User: The target is an anti-sigma F factor antagonist from Eubacteriales: MHVKFQMTDDILIASVFGELDHHSAAAVRDEIDQTMEAFQCRHLILDFEKVTFMDSSGIGVVLGRYNKVTRKDGRIFLAGCSEFVEKILYMAGVFSLVDRQKNVQDALCLLKGQRQMQMEVSASGE

The starting binder is a nanobody: DVQLVESGGGLVQPGGSLRLSCAASGFIASLGSMGWFRQAPGKEREFIGAITPERGTEFYAVSEWGRFTISRDNSKNTLYLQMNSLRPEDTAVYYCAASHERPPYKEEDYDYWGQGTLVTVSS

Predicted structure:
């Protein structure tokens, strides 16, 4: 299990590989939190494409990051969840709080598109 | 007392691939991060990505969503940058850098620098 980070502007992409369970959850949480703080990222994309297993500790990582990100007026997305992971998160009620996207690219486009549209409306409208 | 030597730069056509190497020597046991930067003509030096030697955690600036990959060969103390789907805007001098602290993305946070290797992407 390991985490790969990508960043653009104030958006952090955390790609998790392997099992997100009680053995790995604390390390994943700490790496994400440290990285968001070090690079002053506001928005978070959790890339779960390569997550092969998840338990309640993994659900806690997602919900904990939701709370931290939204308190700072940021957005969080889950991207690339397998059917197995999606079912676990659905049954835990995660998707009532956390938006999901098919992949990282779609989540990035939403975040960048919203800022670009806001800038265009301001320039043209006023 | 850390020395970084880049190699692997050169001329490549758009869409091509190139693998850069950075050999580290000297007092390298205490390094907290190794990474890659680049500087295009007339631009500021920009962060590409880094890796922590201890945990192997990879950090990237997003440029084309996964076109660049950083890896390390522990047995040779060598850092690599694999670049795929290269474009003319990737033309730059590529620098290897290292720091005793965890990877920030600012160039002033890196203690040691190589001399750079030129990558030219031209059609």
């Amino acid at each position: 299990m390991h985490v790969k980070f990508q960043m653009t502007d104030d958006i952090l992409i955390a790609s998790v590989f392997g099992e997100l369970d009680h053995h790995s959850a604390a390390a994943v949480r700490d790496e994400i939190d440290q990285t968001m703080e070090a690079f002053q990222c506001r928005h978070l994309i959790l890339d779960f494409e390569k997550v092969t297993f998840m338990d309640s500790s993994g659900i806690g990582v997602v919900l904990g990051r939701y709370n931290k990100v939204t308190r700072k007026d940021g957005r969080i997305f889950l991207a690339g969840c397998s059917e197995f992971v999606e079912k676990i998160l659905y049954m835990a009620g995660v998707f009532s709080l956390v938006d999901r996207q098919k992949n990282v690219q779609d989540a990035l486009c939403l975040l960048k598109g919203q800022r670009q549209m806001q800038m265009e409306v301001s320039a043209s409208g006023e | 007392d850390v020395q970084l030597v880049e190699s692997g730069g050169g001329l490549v056509q758009p869409g091509g691939s190139l693998r850069l190497s950075c050999a580290a020597s000297g007092f390298i046991a205490s390094l907290g991060s190794m990474g890659w930067f680049r500087q295009a003509p007339g631009k500021e030096r920009e962060f590409i990505g880094a890796i922590t030697p201890e945990r192997g955690t990879e950090f990237y600036a997003v440029s084309e969503w996964g076109r660049f990959t950083i890896s390390r060969d522990n047995s040779k103390n060598t850092l690599y940058l694999q670049m795929n789907s290269l474009r003319p805007e990737d033309t730059a001098v590529y620098y290897c850098a290292a720091s005793h602290e965890r990877p920030p993305y600012k160039e002033e946070d890196y203690d040691y620098w190589g001399q750079g290797t030129l990558v030219t992407v031209s059609s």

Which site is involved?

Reply: It spans target strand residues V3 to T8 and I13, plus helix residues including E31, Q34, T35, A38 and F39. All structures and binding outcomes here are computed, not measured. Numbering runs sequentially along each chain, without an antibody scheme. Each candidate is built on the best design so far, the reference.

User: What do binder changes E58->Q in CDR2 and Y105->F in CDR3 do?

Reply: The starting nanobody has no reliable placement, so neither residue has assignable contacts. Predicted binding is about unchanged. The placement stays uncertain, and the start remains the reference.

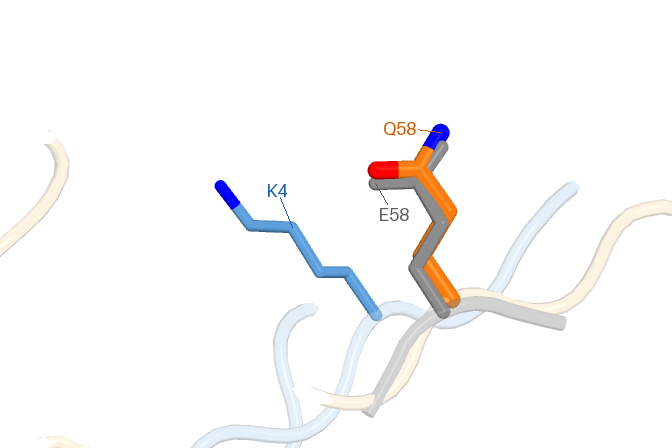
E58->Q is shown near target K4, with the old side chain gray, the new one orange and target residues blue. Each close-up shows one of several predicted models, with close polar atoms joined by dashes; the discussion ignores those that don't recur across predictions.

User: What about P104->T in CDR3?

Reply: P104 has no assignable contacts either. This is a predicted gain and becomes the reference. The nanobody now adopts a defined pose, though T104 only grazes target F39. Removing proline may let the loop settle differently.

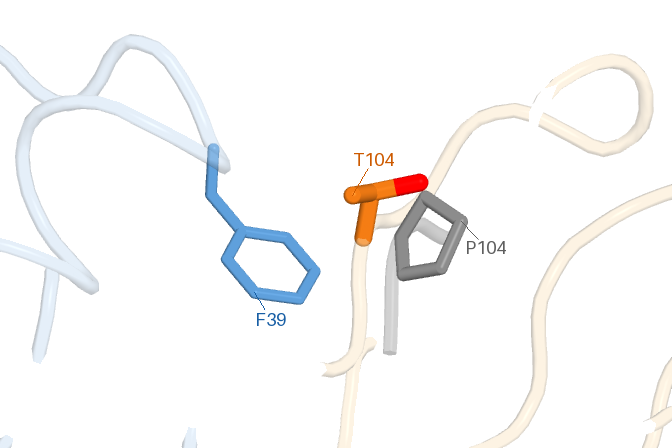
P104->T is shown beside target F39.

User: And E58->K with R102->N in CDR3?

Reply: Binder E58 hydrogen-bonds to target F5, backbone to backbone. R102 forms a salt bridge with target E31 and hydrogen-bonds to Q34 and T35. The calculation strongly disfavors this candidate. No reliable pose remains, perhaps because of the lost arginine contacts, the charge reversal at 58, or both.

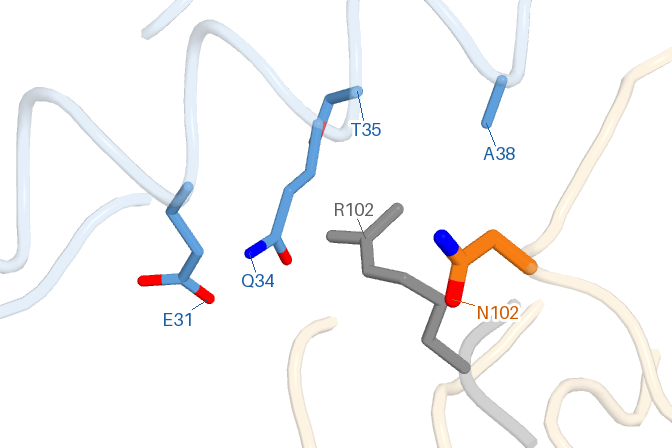
R102->N is shown with target E31, Q34, T35 and A38.

User: How do P103->Y and Y105->N fare in CDR3?

Reply: P103 only brushes target A38 and F39, while Y105 rests on F39 and hydrogen-bonds to Q40. Predicted binding is stronger, so both changes join the reference.

Y103 hydrogen-bonds to target E31 and lies against Q34 and F39, and N105 keeps the F39 contact. Elsewhere, binder E58 gains a salt bridge to target K4 and binder F59 trades target T35 for M7, while framework F47 and Y60 lose contact with target F39 and Q6, respectively. A ring at 103 plausibly covers the helix better, though neither change is isolated.

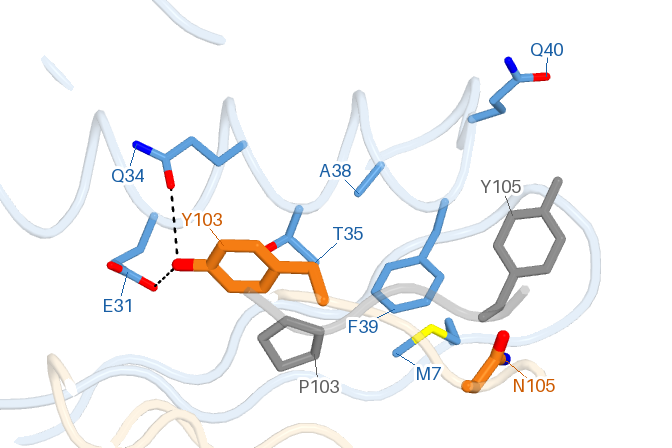
P103->Y and Y105->N are shown with target E31, Q34, F39 and Q40.

User: What happens with T57->K in CDR2 and Y103->L?

Reply: T57 sits against target F5 and E31 and hydrogen-bonds to E31, while Y103 contacts E31, Q34 and F39. The candidate is far inferior by the score and has no dependable placement. Lysine may be too long for threonine's spot, or leucine may replace the ring poorly.

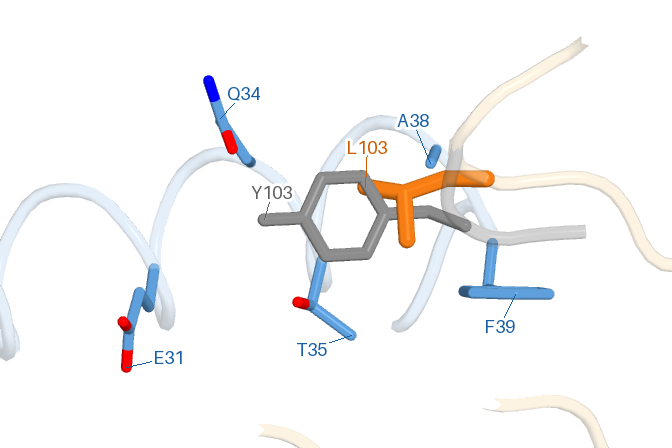
Y103->L is shown with target E31, Q34 and F39.

User: And T57->G with N105->V?

Reply: T57 touches both strand and helix through target F5 and E31, and N105 leans on F39. The result is a large predicted loss, without a settled pose. Glycine removes threonine's packing surface and hydroxyl, a plausible cost, but valine may contribute too.

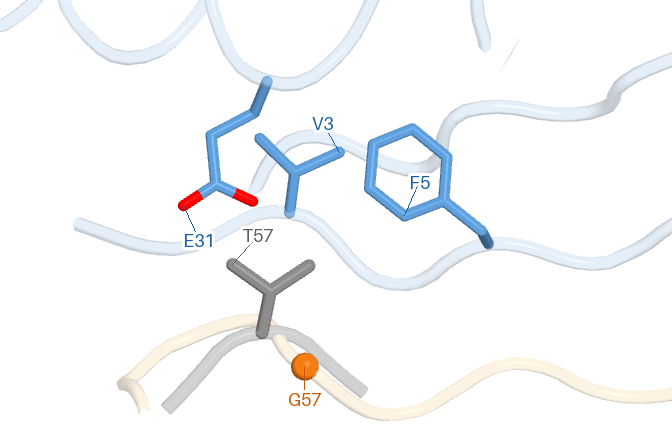
T57->G is shown with target V3, F5 and E31.

User: What about T104->L with N105->D?

Reply: T104 skims target F39, and N105 rests against it. Predicted binding is weaker. The new residues keep those contacts, while binder Y103 shifts from target Q34 to A38 and binder F59 regains target T35. The loop may sit less well, but the contacts give no clear explanation.

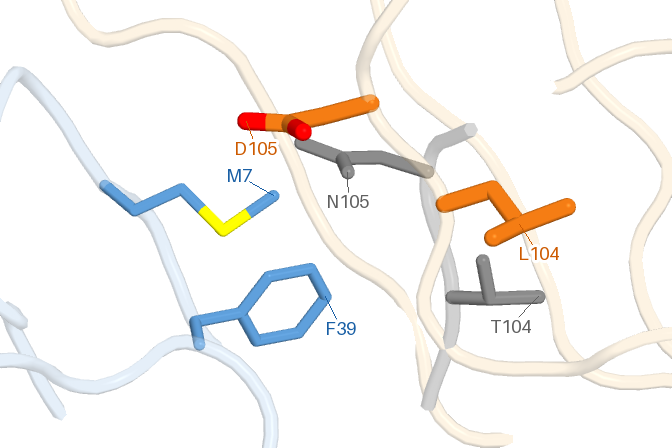
T104->L and N105->D are shown with target M7 and F39.

User: Suppose T104->L comes with N105->G instead?

Reply: The same light and closer contacts with target F39 are in play. This candidate is much less likely to bind, by the model, and cannot be placed reliably. It differs from the previous one only at 105, so alongside L104, glycine seems worse than aspartate, perhaps because it loosens the loop and offers F39 no side chain.

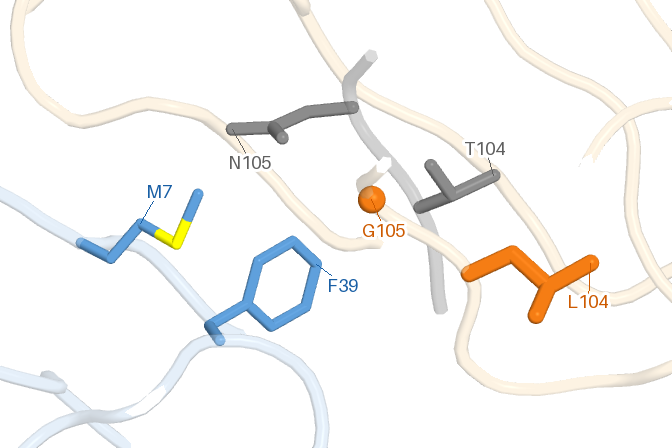
T104->L and N105->G are shown with target M7 and F39.

User: How about Y103->F with T104->I?

Reply: Y103 hydrogen-bonds to target E31 and contacts Q34 and F39, which T104 grazes. The pair is disfavored by the calculation. F103 retains only F39, and I104 still just brushes it. The lost contacts may matter in this setting, but isoleucine could also be responsible.

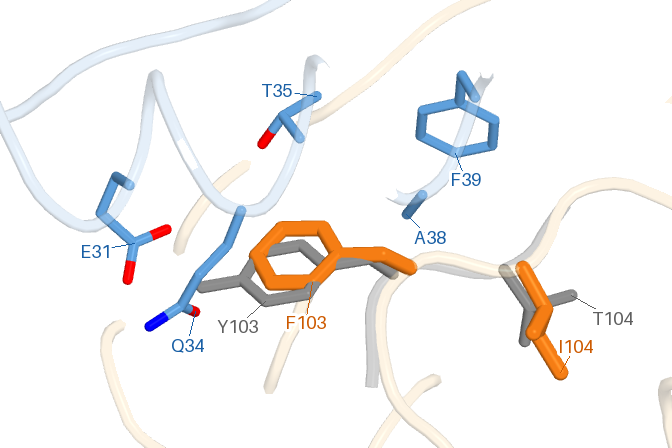
Y103->F and T104->I are shown with target E31, Q34 and F39.

User: What do E58->Q and R102->L do?

Reply: E58 lies against target K4, forms a salt bridge with it and pairs with the F5 backbone. In this reference, R102 only skims target Q34. The outcome is a predicted loss. Q58 keeps the packing and backbone bond but lacks the salt bridge, L102 makes no lasting contact, and binder Y103 moves from target Q34 to A38. Losing the charge pair is a plausible cause, though not an isolated one.

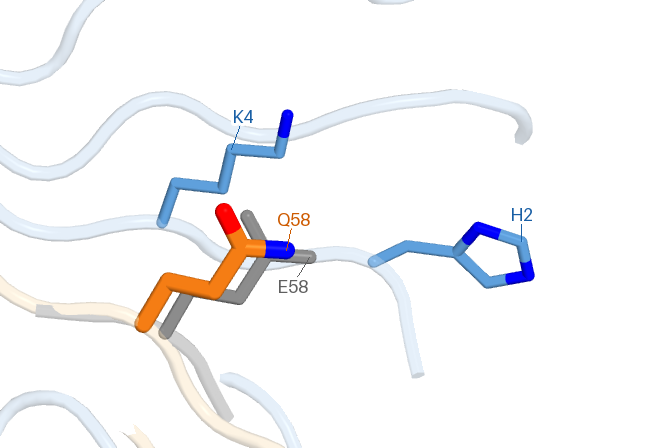
E58->Q is shown with target H2 and K4.

User: And E58->Y alone?

Reply: E58 engages target K4 through its side chain and F5 through its backbone. Predicted binding is far weaker, and the defined pose disappears. This suggests that a bulky neutral ring cannot replace a carboxylate beside that lysine.

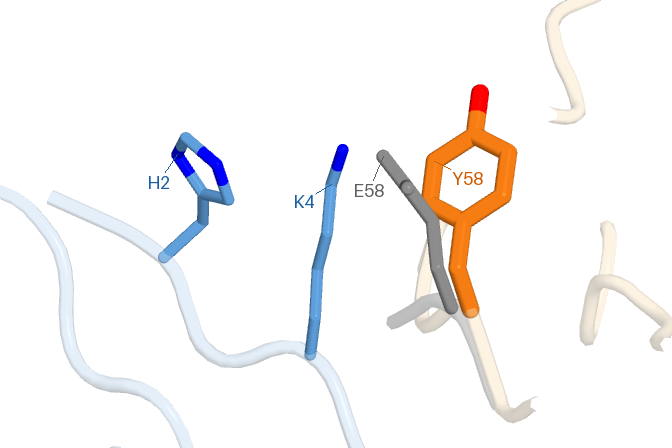
E58->Y is shown with target H2 and K4.

User: What about T57->Y alone?

Reply: T57 nestles against target F5 and hydrogen-bonds to E31. The change is strongly disfavored by the calculation, leaving no trustworthy placement. Tyrosine also has a hydroxyl, but probably holds it too far out on too large a side chain. A need for something small and polar would also fit the lysine and glycine candidates.

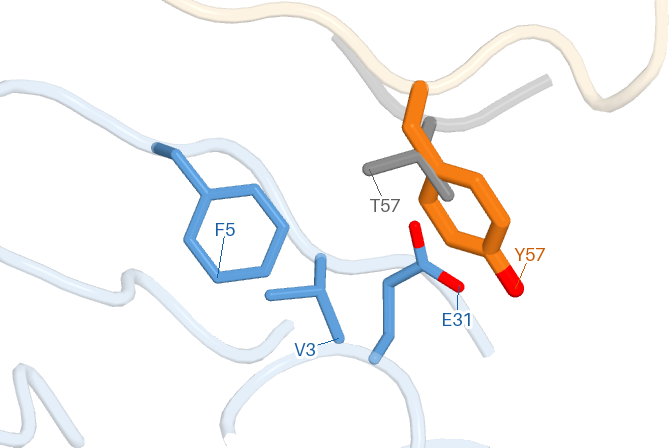
T57->Y is shown with target V3, F5 and E31.

User: How do R55->M and E58->W fare in CDR2?

Reply: R55 forms a salt bridge with target E31, as E58 does with target K4. There is a large predicted loss, and no pose is dependable. Neither replacement can form a charge pair, which likely matters, though their shares cannot be separated.

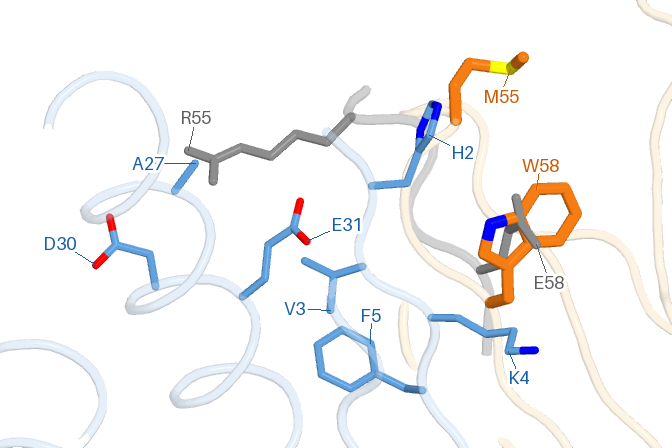
R55->M and E58->W are shown with target K4, F5, A27, D30 and E31.

User: And E58->I with Y103->F?

Reply: E58 holds target K4 and F5, while Y103 meets E31, Q34 and F39. The candidate is far inferior by the score and lacks a clear placement. Losing the acid at 58 would fit the earlier results, but this pair alone cannot assign the cause.

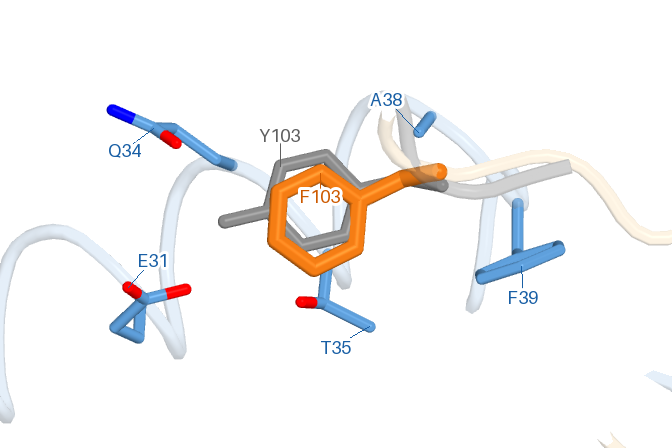
Y103->F is shown with target E31, Q34 and F39.

User: What about P53->L in CDR2 with Y103->F?

Reply: P53 has no persistent target contact, and Y103 hydrogen-bonds to target E31 while resting on Q34 and F39. Predicted binding is far stronger, and this becomes the reference. F103 lies along target E31, Q34 and T35, so the hydroxyl appears dispensable here. L53 makes no lasting contact, and contacts alone do not explain the size of the gain. Replacing proline may reshape CDR2, but neither change is tested alone.

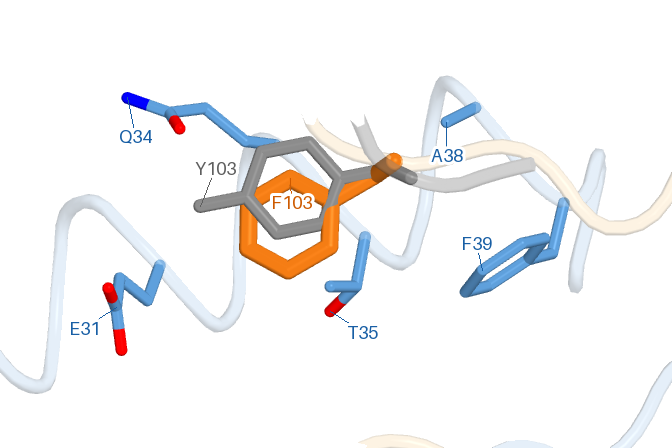
Y103->F is shown with target E31, Q34, T35, A38 and F39.

User: Which design is best overall?

Reply: The one carrying P53->L, P103->F, P104->T and Y105->N: DVQLVESGGGLVQPGGSLRLSCAASGFIASLGSMGWFRQAPGKEREFIGAITLERGTEFYAVSEWGRFTISRDNSKNTLYLQMNSLRPEDTAVYYCAASHERFTNKEEDYDYWGQGTLVTVSS

It is far superior to the start by the score, and its interface is confidently modelled.

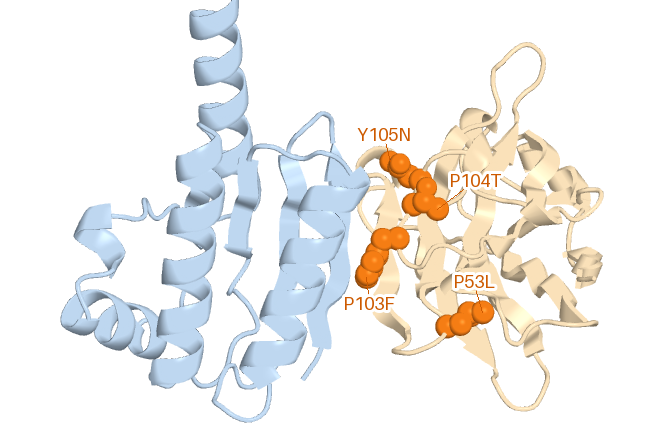
The whole complex shows the target in pale blue and the binder in pale orange, with side chains that differ from the start as orange spheres.

User: What does this target want from a binder?

Reply: The predictions favor backbone pairing with the target strand at F5 and M7, supplied by binder E58 and framework Y60 and V62, with aromatic F59 covering target F5, M7 and F39. Around that core, they favor an acid at 58 facing target K4, a small polar threonine at 57 reaching target E31 and, less certainly, a positive residue at 55 facing E31 too.

In CDR3, they favor an aromatic ring at 103 against the helix, threonine at 104 and asparagine at 105 beside target F39, with R102 hydrogen-bonding to target Q34. Phenylalanine at 103 is favored only in the candidate that also has leucine at 53.

The predictions argue against bulky or uncharged replacements at 58, large residues at 57 and, on evidence from paired changes, glycine at 57 or 105.